# Varying a minibinder against a VRR-NUC domain-containing protein

The target is a VRR-NUC domain-containing protein from Hyphomicrobiales.

Target sequence: MTRRQSESAIQIAVAEFLKLSLPDSVKAFHVPNGGRRDARTGARLKREGVKAGAPDWVLLRQGGACGLIELKTESGNLSGVQREWRDWCGENGVPYAVCRSVGDVQSVLVDWNIPLKGGRVSA

Starting binder sequence: MSEKEREKKIDKDMDKAMEEIVKAKDADERFKLFMDFLKKNNISNDELENFSDFFGFVASQNESPADMIRSMTIFRRLLFGRQ

The two are predicted to dock like this:
């Protein structure tokens, strides 16, 4: 039986993977969306409204272009606004990827030539 | 001043900055408010990563991908020095 992950579970796994695996030359930031909370900002973000459509993760590279990652469940689809972001990125040469697992994220980082700690990228 | 007192001041100033950032007219003003917060609180480069979620919030206020990418490019230069 195929295991399915919720988007929340995927987000947690990806956050942990990125924290452990990215080199010092790459920093990753989670972009809050309207339902996300943290200890300092969650209630305020809901009250103030957070603009939709931005990708879930931003990767900033020393000397390189930013990369954007949208996380979806296995069956999840991009919204219209999210497709506009993807299309704009494609037209403007901004790396953009939809990922549905940690494995997808790892493959994307390889495609973007981001070396991972521990050399797991090359087999 | 104690680390606890500094953290409390930073949290208070962050709350104020977030209120102003929501009202800001464009991406340039939002980023300036973020930078003013960093300067006011003497946030060092070593501490800058601790504010990544706050920067994520600032960037998320941009309605266009172009403005978000520009803001992120500037923040990248701060994180890594001039690149």

All structures and outcomes described here come from computation rather than measurement.

## Helices 3 and 4 around target Phe29

Round 1 takes the starting binder as its template and makes the mutation Ser52→Lys in helix 3, where the serine rests against target Phe29. The change is predicted to be deleterious, and the template stays. The variant cannot be placed reliably on the target; a long, charged side chain may fit poorly beside the aromatic ring.

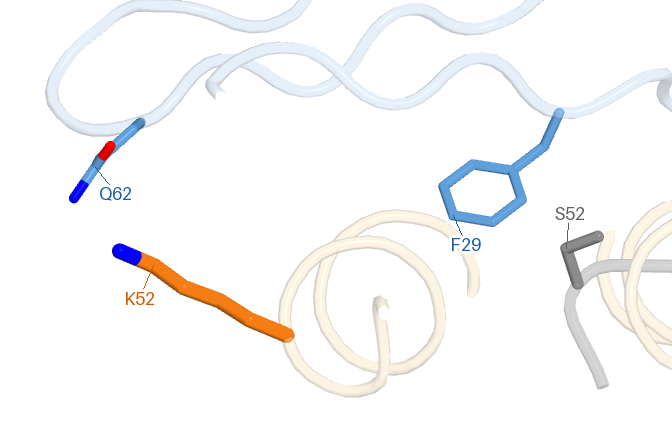
Ser52→Lys overlaid on the template's pose near target Phe29 and Gln62, with the old side chain gray, the new one orange and target residues blue. Only one of the repeated predictions is pictured each time, with dashes for its possible hydrogen bonds; the description keeps to bonds found in a majority of the models.

Round 2 tests Phe80→Ile in helix 4. The phenylalanine lies across two target segments, Ser25 to Lys27 and Leu60 to Gln62. Predicted affinity is lower, and no dependable binding mode emerges. Isoleucine is also hydrophobic, but its branched shape probably cannot cover both segments as a flat ring does.

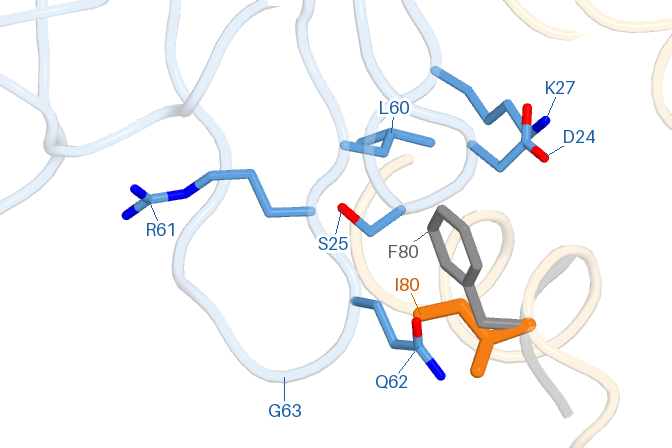
Phe80→Ile overlaid on the template's pose, beside target Ser25, Lys27, Leu60 and Gln62.

Round 3 combines Asp53→Lys and Met68→Val. The aspartate sits near the like charge of target Asp38, while the methionine touches target Ala54 and Trp85. Together they are predicted to destabilize the complex. The binder's placement becomes uncertain; valine may lack methionine's reach, but either mutation could be responsible.

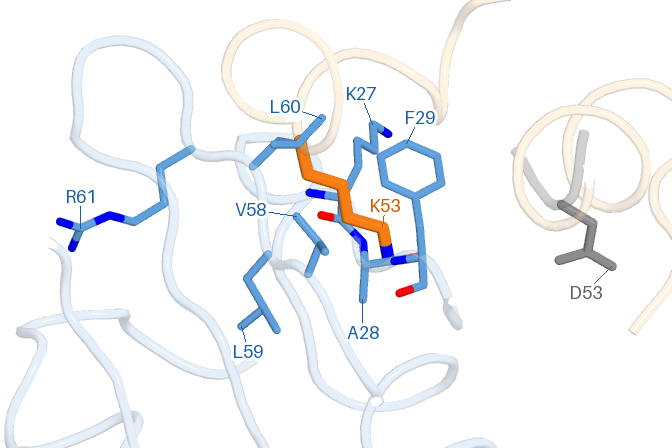
Asp53→Lys superimposed on the template's pose, with target Lys27, Phe29 and Leu60.

Round 4 makes Asp53→Thr alone, removing the negative charge near target Asp38. The mutation is predicted to be deleterious, with no trustworthy contacts to explain why. Neither variant that relieves the apparent repulsion helps, so the aspartate may have a role that its contacts do not reveal.

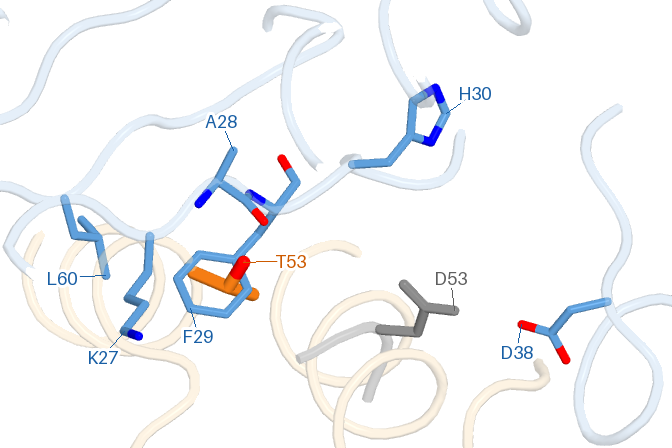
Asp53→Thr overlaid on the template's pose, with target Phe29, His30 and Asp38.

Round 5 returns to the ring beside target Lys27 and Leu60 with Phe80→His. Predicted affinity falls, and the binding geometry is unresolved. Histidine keeps a flat ring but is smaller and more polar. Taken with the isoleucine result, this suggests that the site needs both breadth and hydrophobicity.

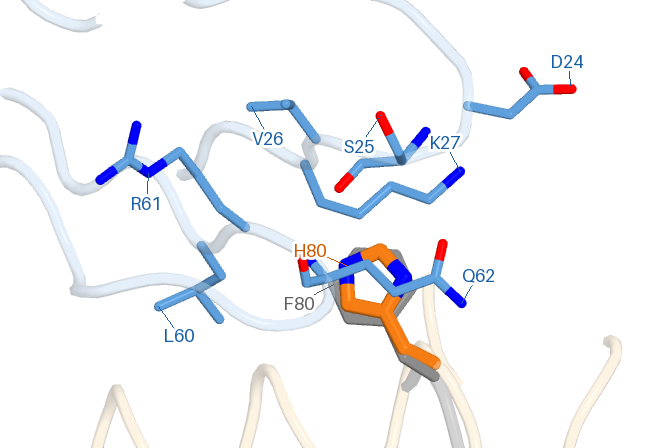
Phe80→His superimposed on the template's pose, among target Ser25, Lys27, Leu60 and Arg61.

## Helix 1 and the turn between helices 3 and 4

Round 6 introduces Asp11→Trp in helix 1, where the aspartate only grazes target Arg40. This is predicted to destabilize the complex, and the variant has no well-defined placement. A bulky ring may suit this arginine-bearing edge less well than an acidic group does.

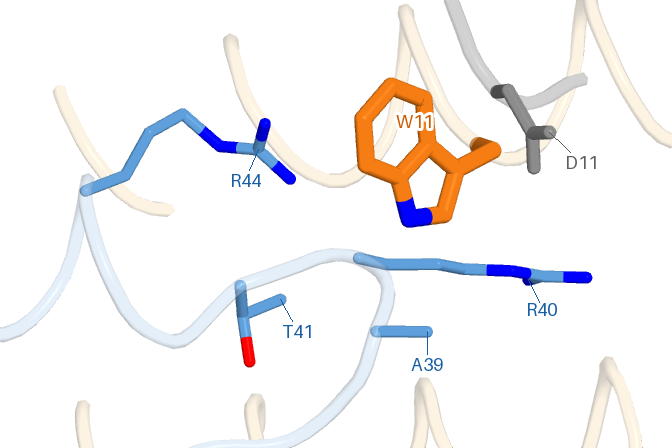
Asp11→Trp overlaid on the template's pose, near target Arg40, Thr41 and Arg44.

In round 7, Glu63→Tyr replaces a loop residue in marginal contact with target Lys51. Predicted affinity is lower, so the starting binder remains the template. The tyrosine's contacts cannot be assigned with confidence, though losing a weak attraction to the lysine is one possible cost.

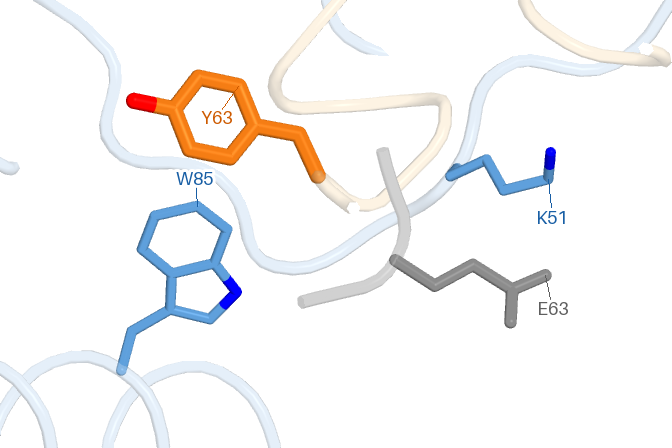
Glu63→Tyr overlaid on the template's pose, with target Lys51 and Trp85.

Round 8 changes the neighboring loop residue, which has no consistent target contact, with Asn62→Ser. The mutation is predicted to be beneficial, and this variant becomes the template. The serine merely brushes target Lys51, but binder Phe55 now meets target Phe29, and binder Met68 reaches target Pro55. The effect may be indirect, with a smaller loop residue letting the flanking helices settle against the target.

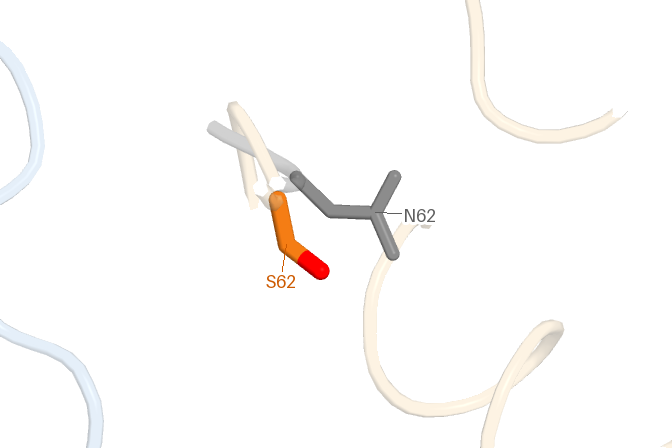
Asn62→Ser, with no target residue close enough to be drawn.

Round 9 makes Ser60→Asn in helix 3, where the serine lies against target Pro32. The complex is predicted to be less stable, and the serine is kept. Asparagine contacts target Val50 instead, and binder Met68 loses touch with target Pro55. The larger side chain may disturb a close fit at the end of the helix.

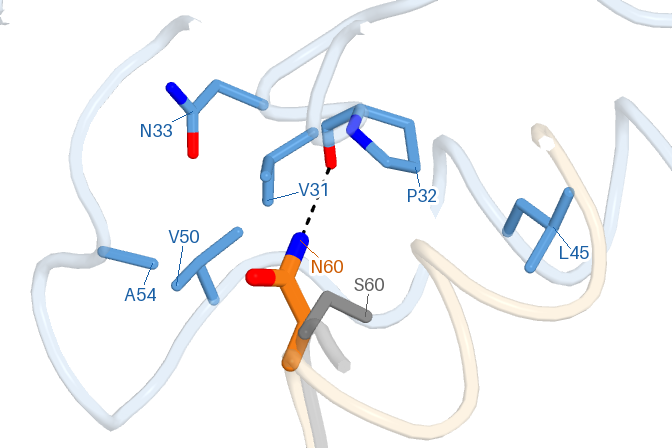
Ser60→Asn beside target Pro32, Leu45 and Val50.

## The faces of helices 3 and 4

Round 10 pairs Ala66→Met with Phe75→Trp in helix 4. The alanine sits on target Trp88, and the phenylalanine touches target Phe29 and Leu60. The pair is predicted to be deleterious, leaving the binder without a convincing position. Both mutations add bulk, so crowding is plausible, but their effects cannot be separated here.

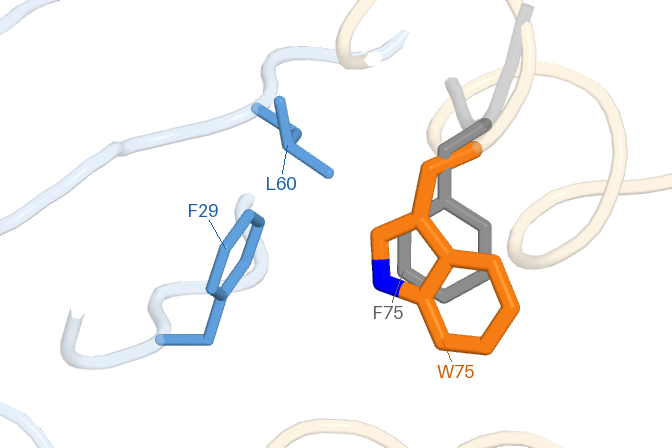
Phe75→Trp with target Phe29 and Leu60.

Round 11 tries Phe80→Glu, replacing the ring that spans target Lys27, Leu60, Arg61 and their neighbors. Predicted affinity is much lower, and no reliable arrangement is found. Nearby lysine and arginine might seem to invite an acid, but their long hydrocarbon stems also offer nonpolar surface. As with isoleucine and histidine, the likely problem is the loss of a broad hydrophobic ring, here compounded by the cost of partly burying a charge.

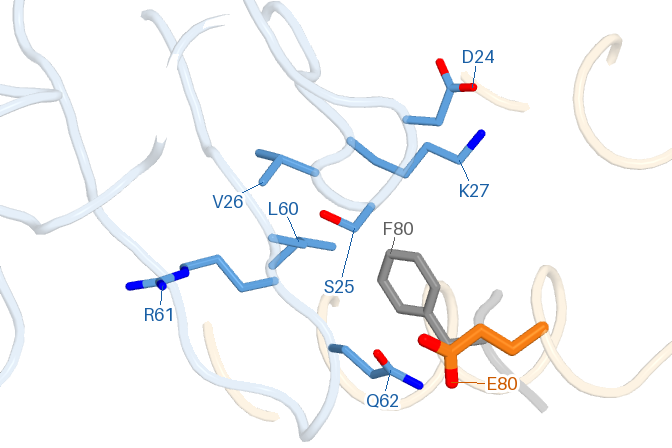
Phe80→Glu among target Asp24, Lys27, Leu60 and Arg61.

Round 12 makes Phe57→Met in helix 3, where the ring leans on target Leu45. The exchange is predicted to be neutral and is not carried forward. Methionine contacts target Lys46 instead, apparently trading one packing interaction for a comparable one.

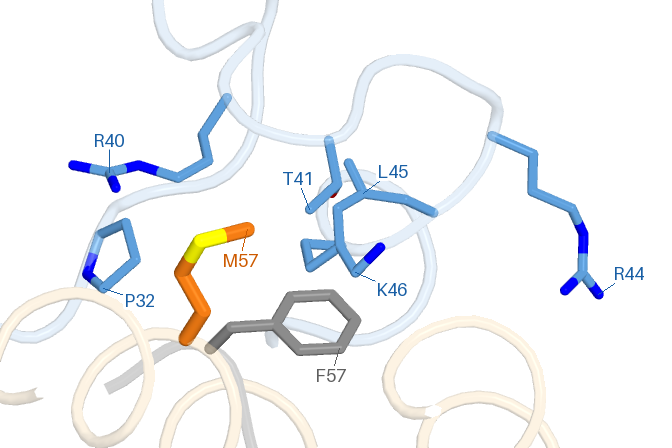
Phe57→Met near target Thr41, Leu45 and Lys46.

Round 13 combines Ala59→Phe in helix 3 with Arg82→Glu in the C-terminal tail. Neither original residue touches the target consistently. The pair is predicted to stabilize the complex greatly, and both mutations enter the template.

Binder Phe59 now lies against target Phe29 and Val58, while binder Glu82 forms a hydrogen bond to the backbone of target Gly63. The gain comes even though binder Glu49 loses its packing and salt bridge with target Lys27, and binder Met68 leaves target Pro55. Covering hydrophobic strand residues with a new ring is an appealing explanation, but neither mutation is tested alone, so the credit belongs to the pair.

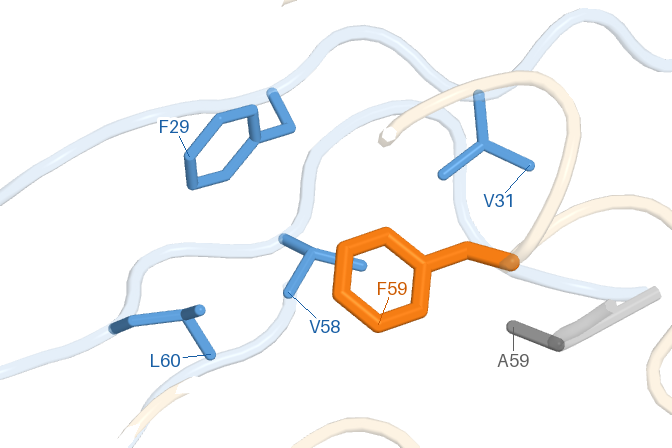
Ala59→Phe with target Phe29, Val31, Val58 and Leu60.

## Helix 4 along target Leu60, Trp85 and Trp88

Round 14 applies Phe75→Trp by itself. In the current template, the phenylalanine makes only glancing contact with target Leu60. The mutation is predicted to be strongly deleterious and is dropped. Tryptophan presses more fully on that leucine, but the binder shifts, restoring its Glu49 salt bridge to target Lys27 and bringing its Phe59 against target Val31. The larger ring probably pushes the binder out of a better overall fit, which added contacts need not make up for.

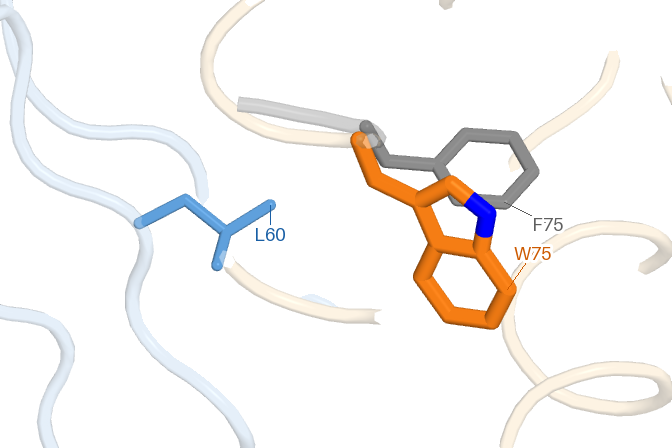
Phe75→Trp beside target Leu60.

Round 15 tests Met68→Leu, at a position touching target Val58 and Trp85. Predicted affinity is essentially unchanged, and the template keeps methionine. The leucine retains target Trp85 and exchanges target Val58 for the target's own Leu68. Binder Arg76 loses its hydrogen bond to the backbone of target Gly64, and binder Leu79 parts from target Lys27. A hydrophobic side chain of similar size seems to serve about equally well.

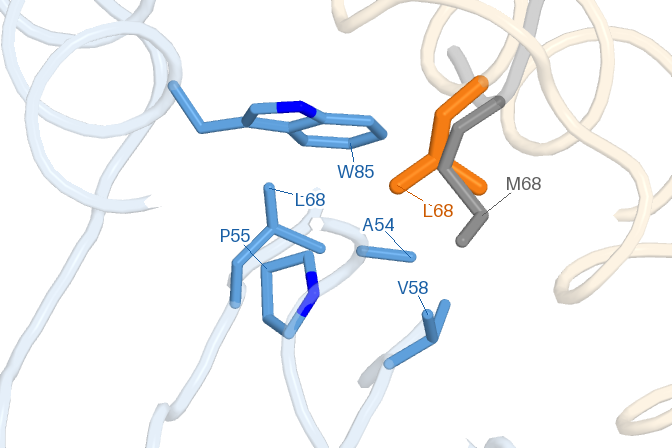
Binder Met68→Leu with target Val58, Leu68 and Trp85.

In round 16, Ile69→Val shortens a side chain that rests on target Trp88 and Val94. Predicted affinity is higher, and valine joins the template. It touches the same residues, so the contacts alone do not explain the gain. Removing one carbon may let the helix sit more comfortably against the tryptophan.

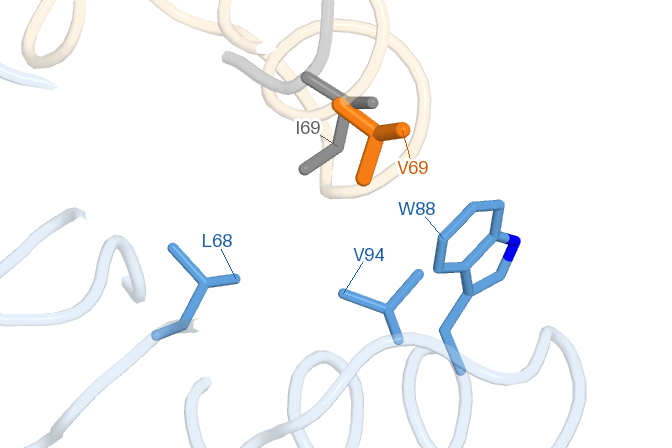
Ile69→Val beside target Leu68, Trp88 and Val94.

Round 17 pairs Phe55→Ile with Arg76→Thr. The phenylalanine contacts target Phe29, while the arginine lies along target Arg61 and hydrogen-bonds to the backbone of target Gly64. The combination is predicted to be neutral, leaving the template as it is. Isoleucine maintains the contact with target Phe29, whereas threonine only skims target Leu60, Arg61 and Gly64. The hydrogen bond may be dispensable, although opposing effects of the two mutations could also cancel.

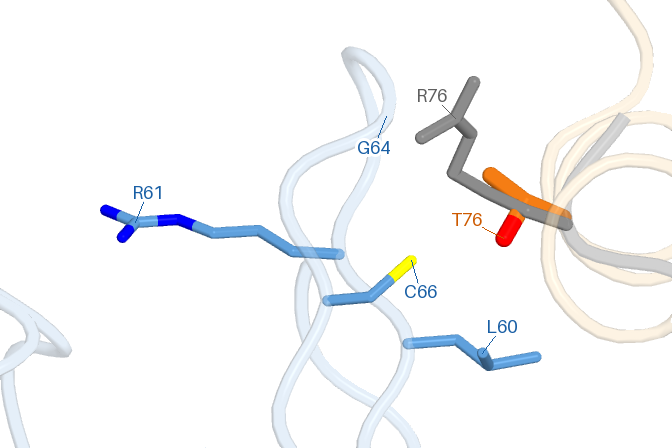
Arg76→Thr near target Leu60, Arg61, Gly64 and Cys66.

## The interface as a whole

The best design is the round 16 variant, carrying Ala59→Phe, Asn62→Ser, Ile69→Val and Arg82→Glu. Its interface is modelled with confidence, and its predicted affinity is much higher than that of the starting binder.

Final binder sequence: MSEKEREKKIDKDMDKAMEEIVKAKDADERFKLFMDFLKKNNISNDELENFSDFFGFVFSQSESPADMVRSMTIFRRLLFGEQ

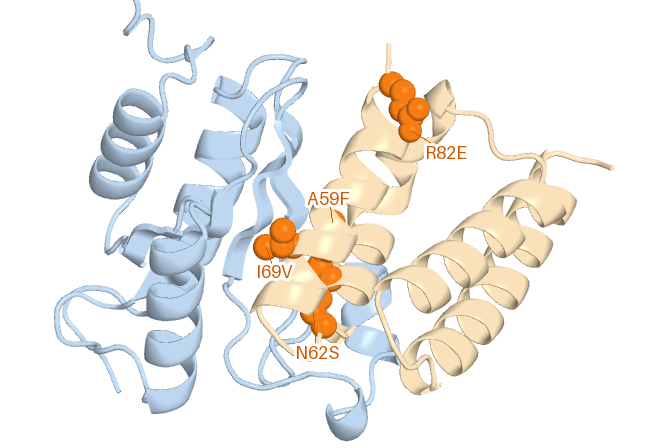
The whole final complex, with the target pale blue, the binder pale orange and side chains that differ from the start shown as orange spheres.

The predictions favor a largely hydrophobic face built from binder helices 3 and 4. Binder Phe55, Phe59 and Leu79 gather around target Phe29, while binder Phe59 and Met72 cover target Val58 and Leu60. Binder Pro65, Ala66, Met68 and Val69 meet the surface formed by target Trp85 and Trp88. The clearest preference is for phenylalanine at binder position 80, where branched, polar aromatic and acidic replacements all lower predicted affinity.

Elsewhere on the binder, the predictions favor Phe59 together with Glu82, and compact side chains at several positions: serine at 52, 60 and 62, and valine at 69. They tolerate methionine at 57, leucine at 68, and isoleucine at 55 paired with threonine at 76. They argue against tryptophan at 75, against large aromatics in place of the peripheral Asp11 and Glu63, and against replacing Asp53 merely because a like charge lies nearby.